# Designing a minibinder against an IBR domain-containing protein

The target is an IBR domain-containing protein from Polyporales.

Target sequence: MIVVNDFMFCKQHGSEYCHLCTCDHRDGNNHVLDLYNTFADNVEESGFSLEERTPLNAYSYGAVPVRRGSEDYKCTTHGTKDCERCFDWVGIVRREVQEAETQERWLERRRRYFERVDRD

Starting binder sequence: SSSSSKDEMLANVIRILAIFVKKAKKDIAAIEGLIKQAKKLKKKVKGSKNEKEFKKDIDNLIRILRRMLKKAKSQ

A model of the two together, with the target as the first chain:
Amino acid sequence: MIVVNDFMFCKQHGSEYCHLCTCDHRDGNNHVLDLYNTFADNVEESGFSLEERTPLNAYSYGAVPVRRGSEDYKCTTHGTKDCERCFDWVGIVRREVQEAETQERWLERRRRYFERVDRD
Amino acid sequence: SSSSSKDEMLANVIRILAIFVKKAKKDIAAIEGLIKQAKKLKKKVKGSKNEKEFKKDIDNLIRILRRMLKKAKSQ
Repeated sequence: MIVVNDFMFCKQHGSEYCHLCTCDHRDGNNHVLDLYNTFADNVEESGFSLEERTPLNAYSYGAVPVRRGSEDYKCTTHGTKDCERCFDWVGIVRREVQEAETQERWLERRRRYFERVDRD
Repeated sequence: SSSSSKDEMLANVIRILAIFVKKAKKDIAAIEGLIKQAKKLKKKVKGSKNEKEFKKDIDNLIRILRRMLKKAKSQ
């Protein structure tokens, strides 16, 4: 297990969810997300399941060891340890939730529109 | 190392909780929310290898948070 900006990933593949490593770090990382939301005074009450969210991959976001053999990770873009811009995990998950809610509202408005047109 | 993965997860979450306890200062809503999260985490440590140590760490954080809450409400 590796830790990149407070989130946990498998060491071999950099993934939150890995069939080969038989791991799913989303449960632990959802606890970290809960702490961030609690501190930000923002309790997200959504129908979107955090258990169904897209697994993150730290290596896909450019995480590399600070040095050979280091347990600390930096971004390839800025060279910053635990870069809050490159590894904004909380922001990425929040955007997924917002996009899912927006899509649900759009589909509901479209359904109501066609129901009205069909009546007339 | 599969037997230690739960303990590594719990150690990381407790470390982050301690950071947020320090950051909460006098914010009553944050302090109360962190107490709830600490109690939730305390239930999760059941069955871990270091269950007793983790329970002690979390209980200490809850005691700190309760003192902070009392101070914040008295001001």

All structures and binding outcomes here are computed, not measured.

## Step 1: F20→D/Q37→L

Is F20→D/Q37→L in the binder expected to enhance or reduce affinity? It is expected to reduce it greatly.

Binder F20, on helix 1, rests against target L35, Y36 and F39, while Q37, on helix 2, also meets L35. The variant cannot be placed reliably, so its contacts are unknown. A charged aspartate probably suits this hydrophobic patch poorly, though L37 may share the blame. The starting design remains the template, the best design so far and the basis of the next step.

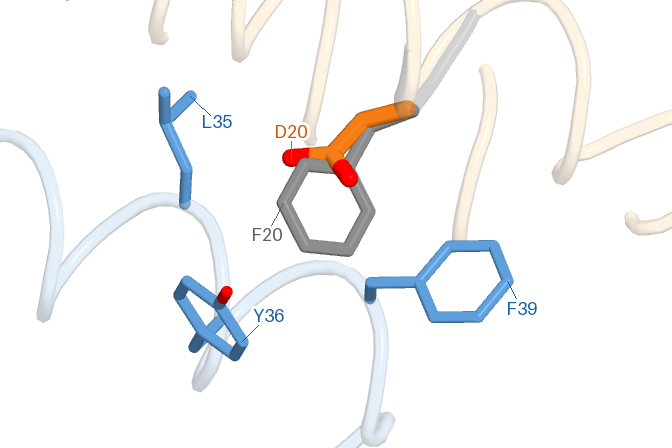
F20→D, overlaid on the earlier pose beside target L35, Y36 and F39, with the old side chain gray, the new one orange and target residues blue. These views use one predicted model apiece and draw its polar contacts as dashes; only those that persist from model to model count as bonds in the text.

## Step 2: I19→R/A30→V

Does predicted binding rise after I19→R/A30→V? Yes, it rises.

On binder helix 1, I19 has no lasting contact, whereas the long, positive R19 forms a salt bridge with target D6 and a hydrogen bond to target Y36. On helix 2, A30 only grazes target T38, while the larger V30 packs against target F39. Either gain could matter, and both substitutions enter the template.

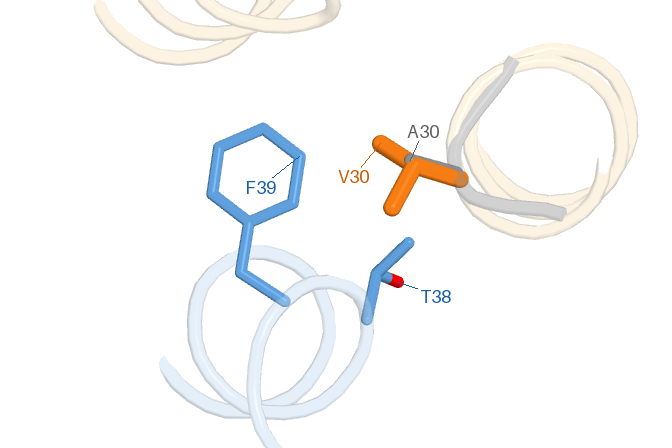
A30→V beside target T38 and F39.

## Step 3: V13→N/V30→A

Will the target be bound less tightly after V13→N/V30→A? Yes, it is predicted to be bound far less tightly.

On binder helix 1, N13 keeps valine's contact with target H31 and adds a hydrogen bond to the backbone of target G28. Position 30 still reaches target F39 as alanine, so the contacts do not explain the drop. Burying a polar amide may cost more than the new bond repays.

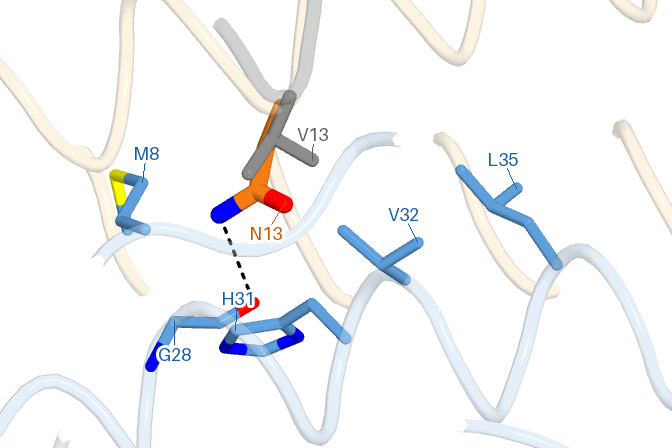
V13→N among target M8, G28, H31, V32 and L35.

## Step 4: F20→W/V30→T

Should we expect F20→W/V30→T to enhance or reduce affinity? A large reduction is expected.

Binder W20 keeps target Y36 but loses L35 and F39, and the more polar T30 also leaves F39. Binder M9 gains target H31, while binder L17 and L34 lose target L35 and T38, respectively. The bulkier ring may shift the helices out of place, although its effect cannot be separated from threonine's.

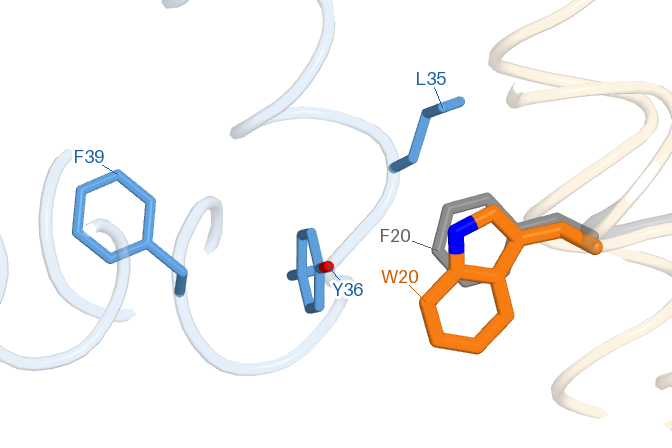
F20→W beside target L35, Y36 and F39.

## Step 5: V13→A/V30→L

Does modelled binding rise after V13→A/V30→L? No, it falls steeply.

In the template, V13 lies against target H31 and V30 against target F39. No dependable arrangement emerges for the variant. Alanine may be too small to cover the histidine, or leucine may crowd its surroundings, but no contacts are available to test either idea.

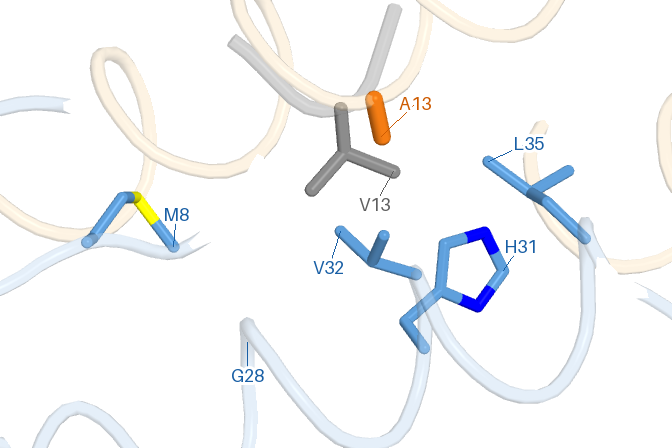
V13→A among target M8, G28, H31, V32 and L35.

## Step 6: I16→V/Q37→R

Will the target be held less tightly after I16→V/Q37→R? No, more tightly, according to the prediction.

On binder helix 1, the shorter V16 retains target D6 and L35 but gives up V32. On helix 2, Q37 touches only target L35. R37 packs along target D34, L35 and T38, forms a salt bridge with D34, and hydrogen-bonds to T38 and the D34 backbone. Arginine's reach and charge plausibly drive the gain, though it is not tested alone. Both substitutions join the template.

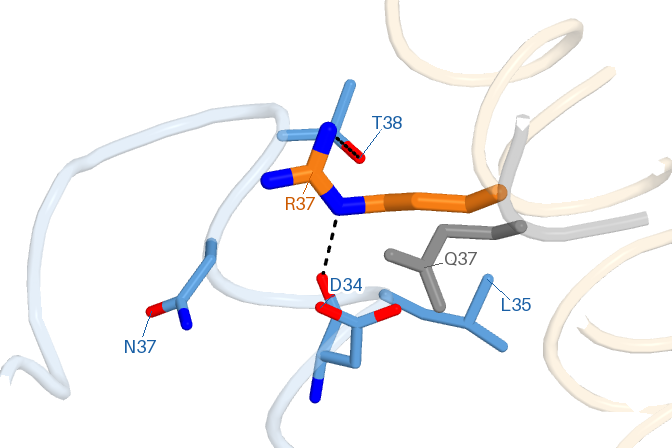
Q37→R beside target D34, L35, N37 and T38.

## Step 7: N12→F/F20→M

Is N12→F/F20→M expected to raise or lower affinity? It is expected to lower it.

On binder helix 1, N12 touches target V3 and M8 and hydrogen-bonds to the D6 backbone. F12 packs against these residues but cannot make that bond. Binder M20 keeps target L35 and Y36 but loses F39. Although binder V13, R37 and K40 gain contacts, E8, M9 and R15 separate from target M1, M8 and D6, respectively. This suggests that the early part of helix 1 sits less snugly.

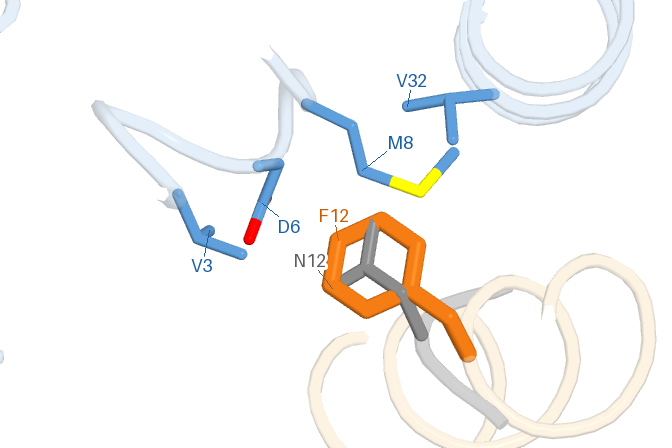
N12→F among target V3, D6, M8 and V32.

## Step 8: K23→F/G33→L

Does computed binding rise after K23→F/G33→L? No, it falls sharply.

K23, on binder helix 1, leans on target F39, which F23 merely brushes. On helix 2, L33 turns glycine's faint contact with target T38 into packing, but binder R37 stops packing there. Leucine may be competing with arginine for space, so added hydrophobic bulk need not mean a better fit.

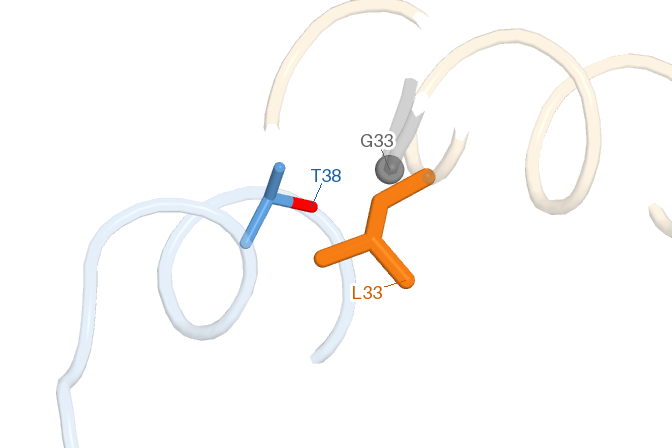
G33→L beside target T38.

## Step 9: M9→Y/L17→I

Will the target be bound less tightly after M9→Y/L17→I? Yes, the prediction is for much weaker binding.

On the template's helix 1, M9 touches target M8, G28 and H31, and L17 touches target L35. The variant's placement is too uncertain to give contacts. A rigid tyrosine ring may not fit where flexible methionine does, and isoleucine, branching nearer the backbone, may not reproduce leucine's packing.

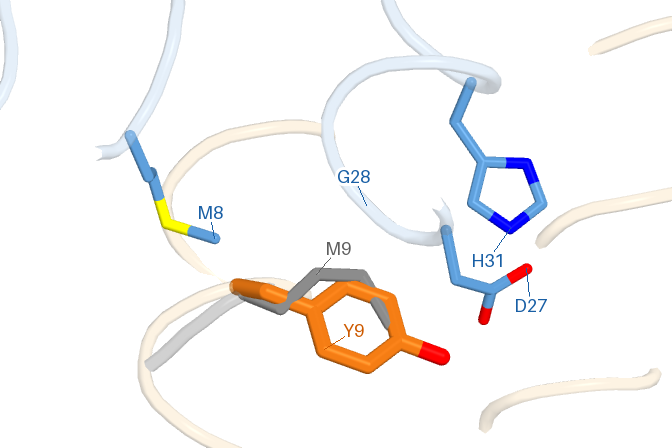
M9→Y among target M8, D27, G28 and H31.

## Step 10: E8→Y/L17→F

Is E8→Y/L17→F expected to enhance or reduce affinity? It is expected to reduce it substantially.

Both helix 1 positions keep their partners, Y8 with target M1 and F17 with target L35. Elsewhere, binder N12 loses target V3, and binder R37 trades packing on target T38 for a hydrogen bond to target N37. The rings may nudge the binder aside, but these modest changes hardly account for so large a drop.

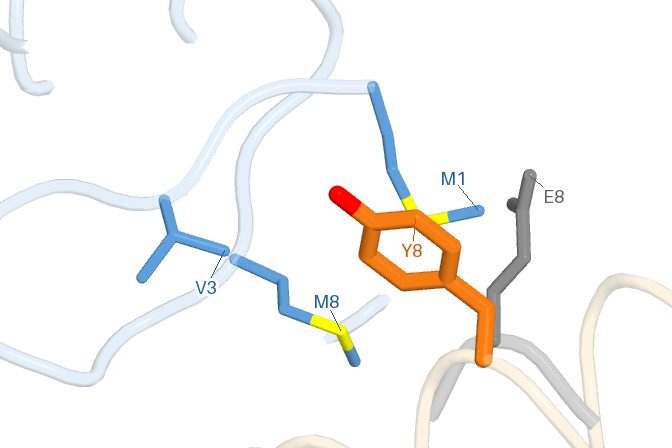
E8→Y beside target M1, V3 and M8.

## Step 11: L61→Q/M68→K

Does predicted binding rise after L61→Q/M68→K? Yes, it does.

Both positions lie on binder helix 3 and make no persistent contact with the target before or after, so the contacts offer no explanation. Replacing hydrophobic side chains with polar, helix-friendly ones might help through the binder's own fold or surface. The template takes up both substitutions.

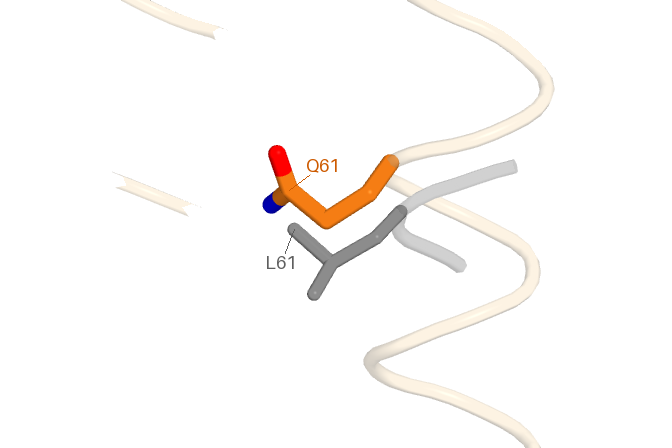
L61→Q, with no target residue near enough to show.

## Step 12: M9→L/K44→N

Will the target be held less tightly after M9→L/K44→N? Yes, far less tightly, by prediction.

Binder L9 keeps methionine's contacts with target M8 and G28 and adds H25. On helix 2, N44 meets target H31 as K44 does. With no partner lost, the cause is unclear. Methionine's flexibility may matter, as may lysine's positive charge near an acidic stretch of the target.

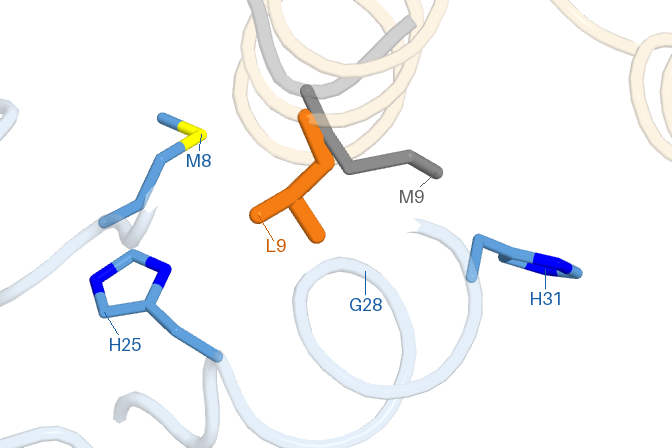
M9→L among target M8, H25, G28 and H31.

## Step 13: S2→N/K23→L

Is S2→N/K23→L expected to enhance or reduce affinity? It is expected to do neither, leaving it about the same.

In the current template, neither S2 nor K23 on helix 1 steadily engages the target, and the same holds for their replacements. That probably explains why a change of size or charge is tolerated. The template keeps S2 and K23.

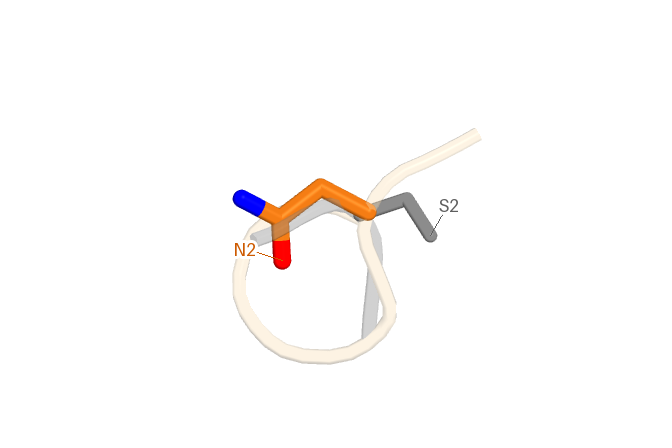
S2→N, with no target residue close enough to appear.

## Step 14: R15→Y/L17→I

Does modelled binding rise after R15→Y/L17→I? No, it falls a long way.

On binder helix 1, R15 forms a salt bridge with target D6, and L17 rests on target L35. The variant yields no trustworthy complex. Tyrosine cannot replace the charge pairing, but L17→I also accompanies the drop in step 9, so either substitution could be responsible.

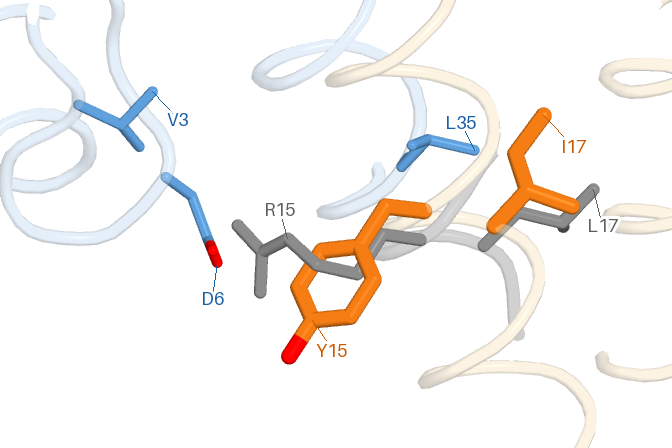
R15→Y/L17→I beside target V3, D6 and L35.

## Step 15: V16→A/K44→R

Will the target be bound less tightly after V16→A/K44→R? Yes, computed binding is far weaker.

Binder A16 keeps target D6 but exchanges L35 for V32. Binder R44 still packs against target H31, adding a hydrogen bond to it and a salt bridge with target D27. Binder K23 gains a salt bridge with target E84, while R15 loses its own with target D6. New polar contacts at the edges apparently fail to offset losses at the center.

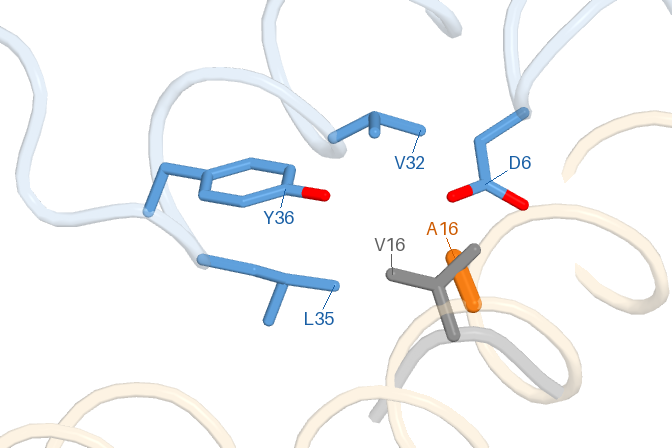
V16→A among target D6, V32, L35 and Y36.

## Step 16: E8→F/K40→V

Is E8→F/K40→V expected to raise or lower affinity? It is expected to lower it greatly.

Binder E8 touches only target M1, whereas F8 also reaches V3 and M8. On helix 2, the short, uncharged V40 loses lysine's salt bridge with target D34 and finds no other partner. That loss may outweigh the added packing, though a ring at position 8 also features in the drop in step 10.

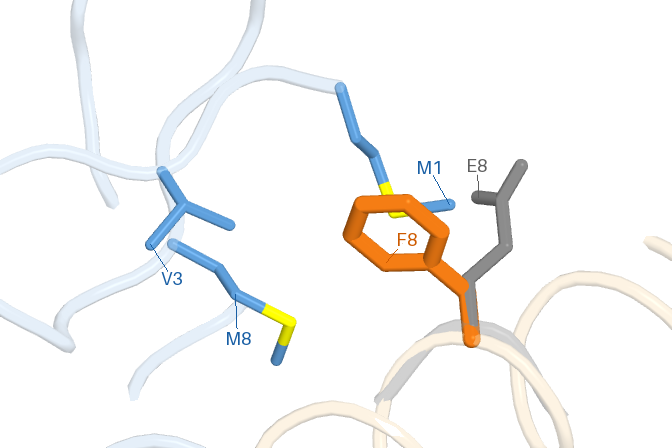
E8→F beside target M1, V3 and M8.

## What this target wants from a binder

The best design is the template from step 11, carrying I16→V/I19→R/A30→V/Q37→R/L61→Q/M68→K. It is predicted to bind far better than the start, with a confidently modelled interface.

Final binder sequence: SSSSSKDEMLANVIRVLARFVKKAKKDIAVIEGLIKRAKKLKKKVKGSKNEKEFKKDIDNQIRILRRKLKKAKSQ

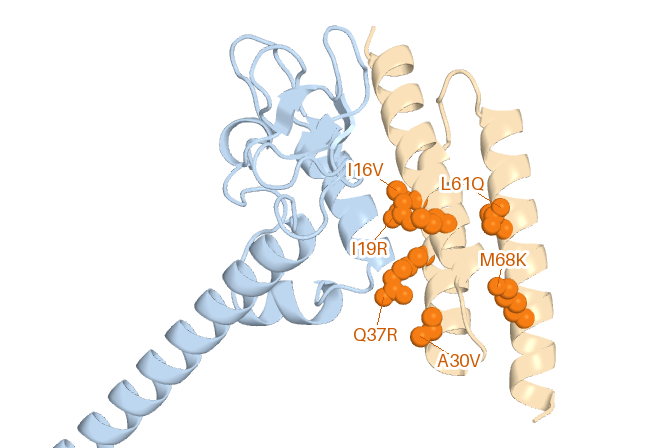
The final complex, with the target pale blue, the binder pale orange and side chains that differ from the start as orange spheres.

The predictions favor a closely fitted hydrophobic face on binder helix 1: M9 against target M8 and G28, V13 against target H31, V16 and L17 against target L35, and F20 against target L35 and Y36. Binder E8 and K44 flank this face, touching target M1 and H31, respectively.

They also favor long, positive side chains facing the target's aspartates. Binder R15 and R19 pair with target D6, whose backbone bonds to the small amide of binder N12. On helix 2, R37 and K40 pair with target D34. Binder V30, Q61 and K68 arrive in favorable steps but have no steady target contact in the final model.

Because substitutions come in pairs, lessons about single positions remain inferences. The predictions favor avoiding shrinkage at binder positions 13 and 16, new aromatic rings at 8, 9, 12 and 17, replacement of F20, and loss of positive charge at 15 or 40. They favor preserving this central fit and its salt bridges over simply adding contacts.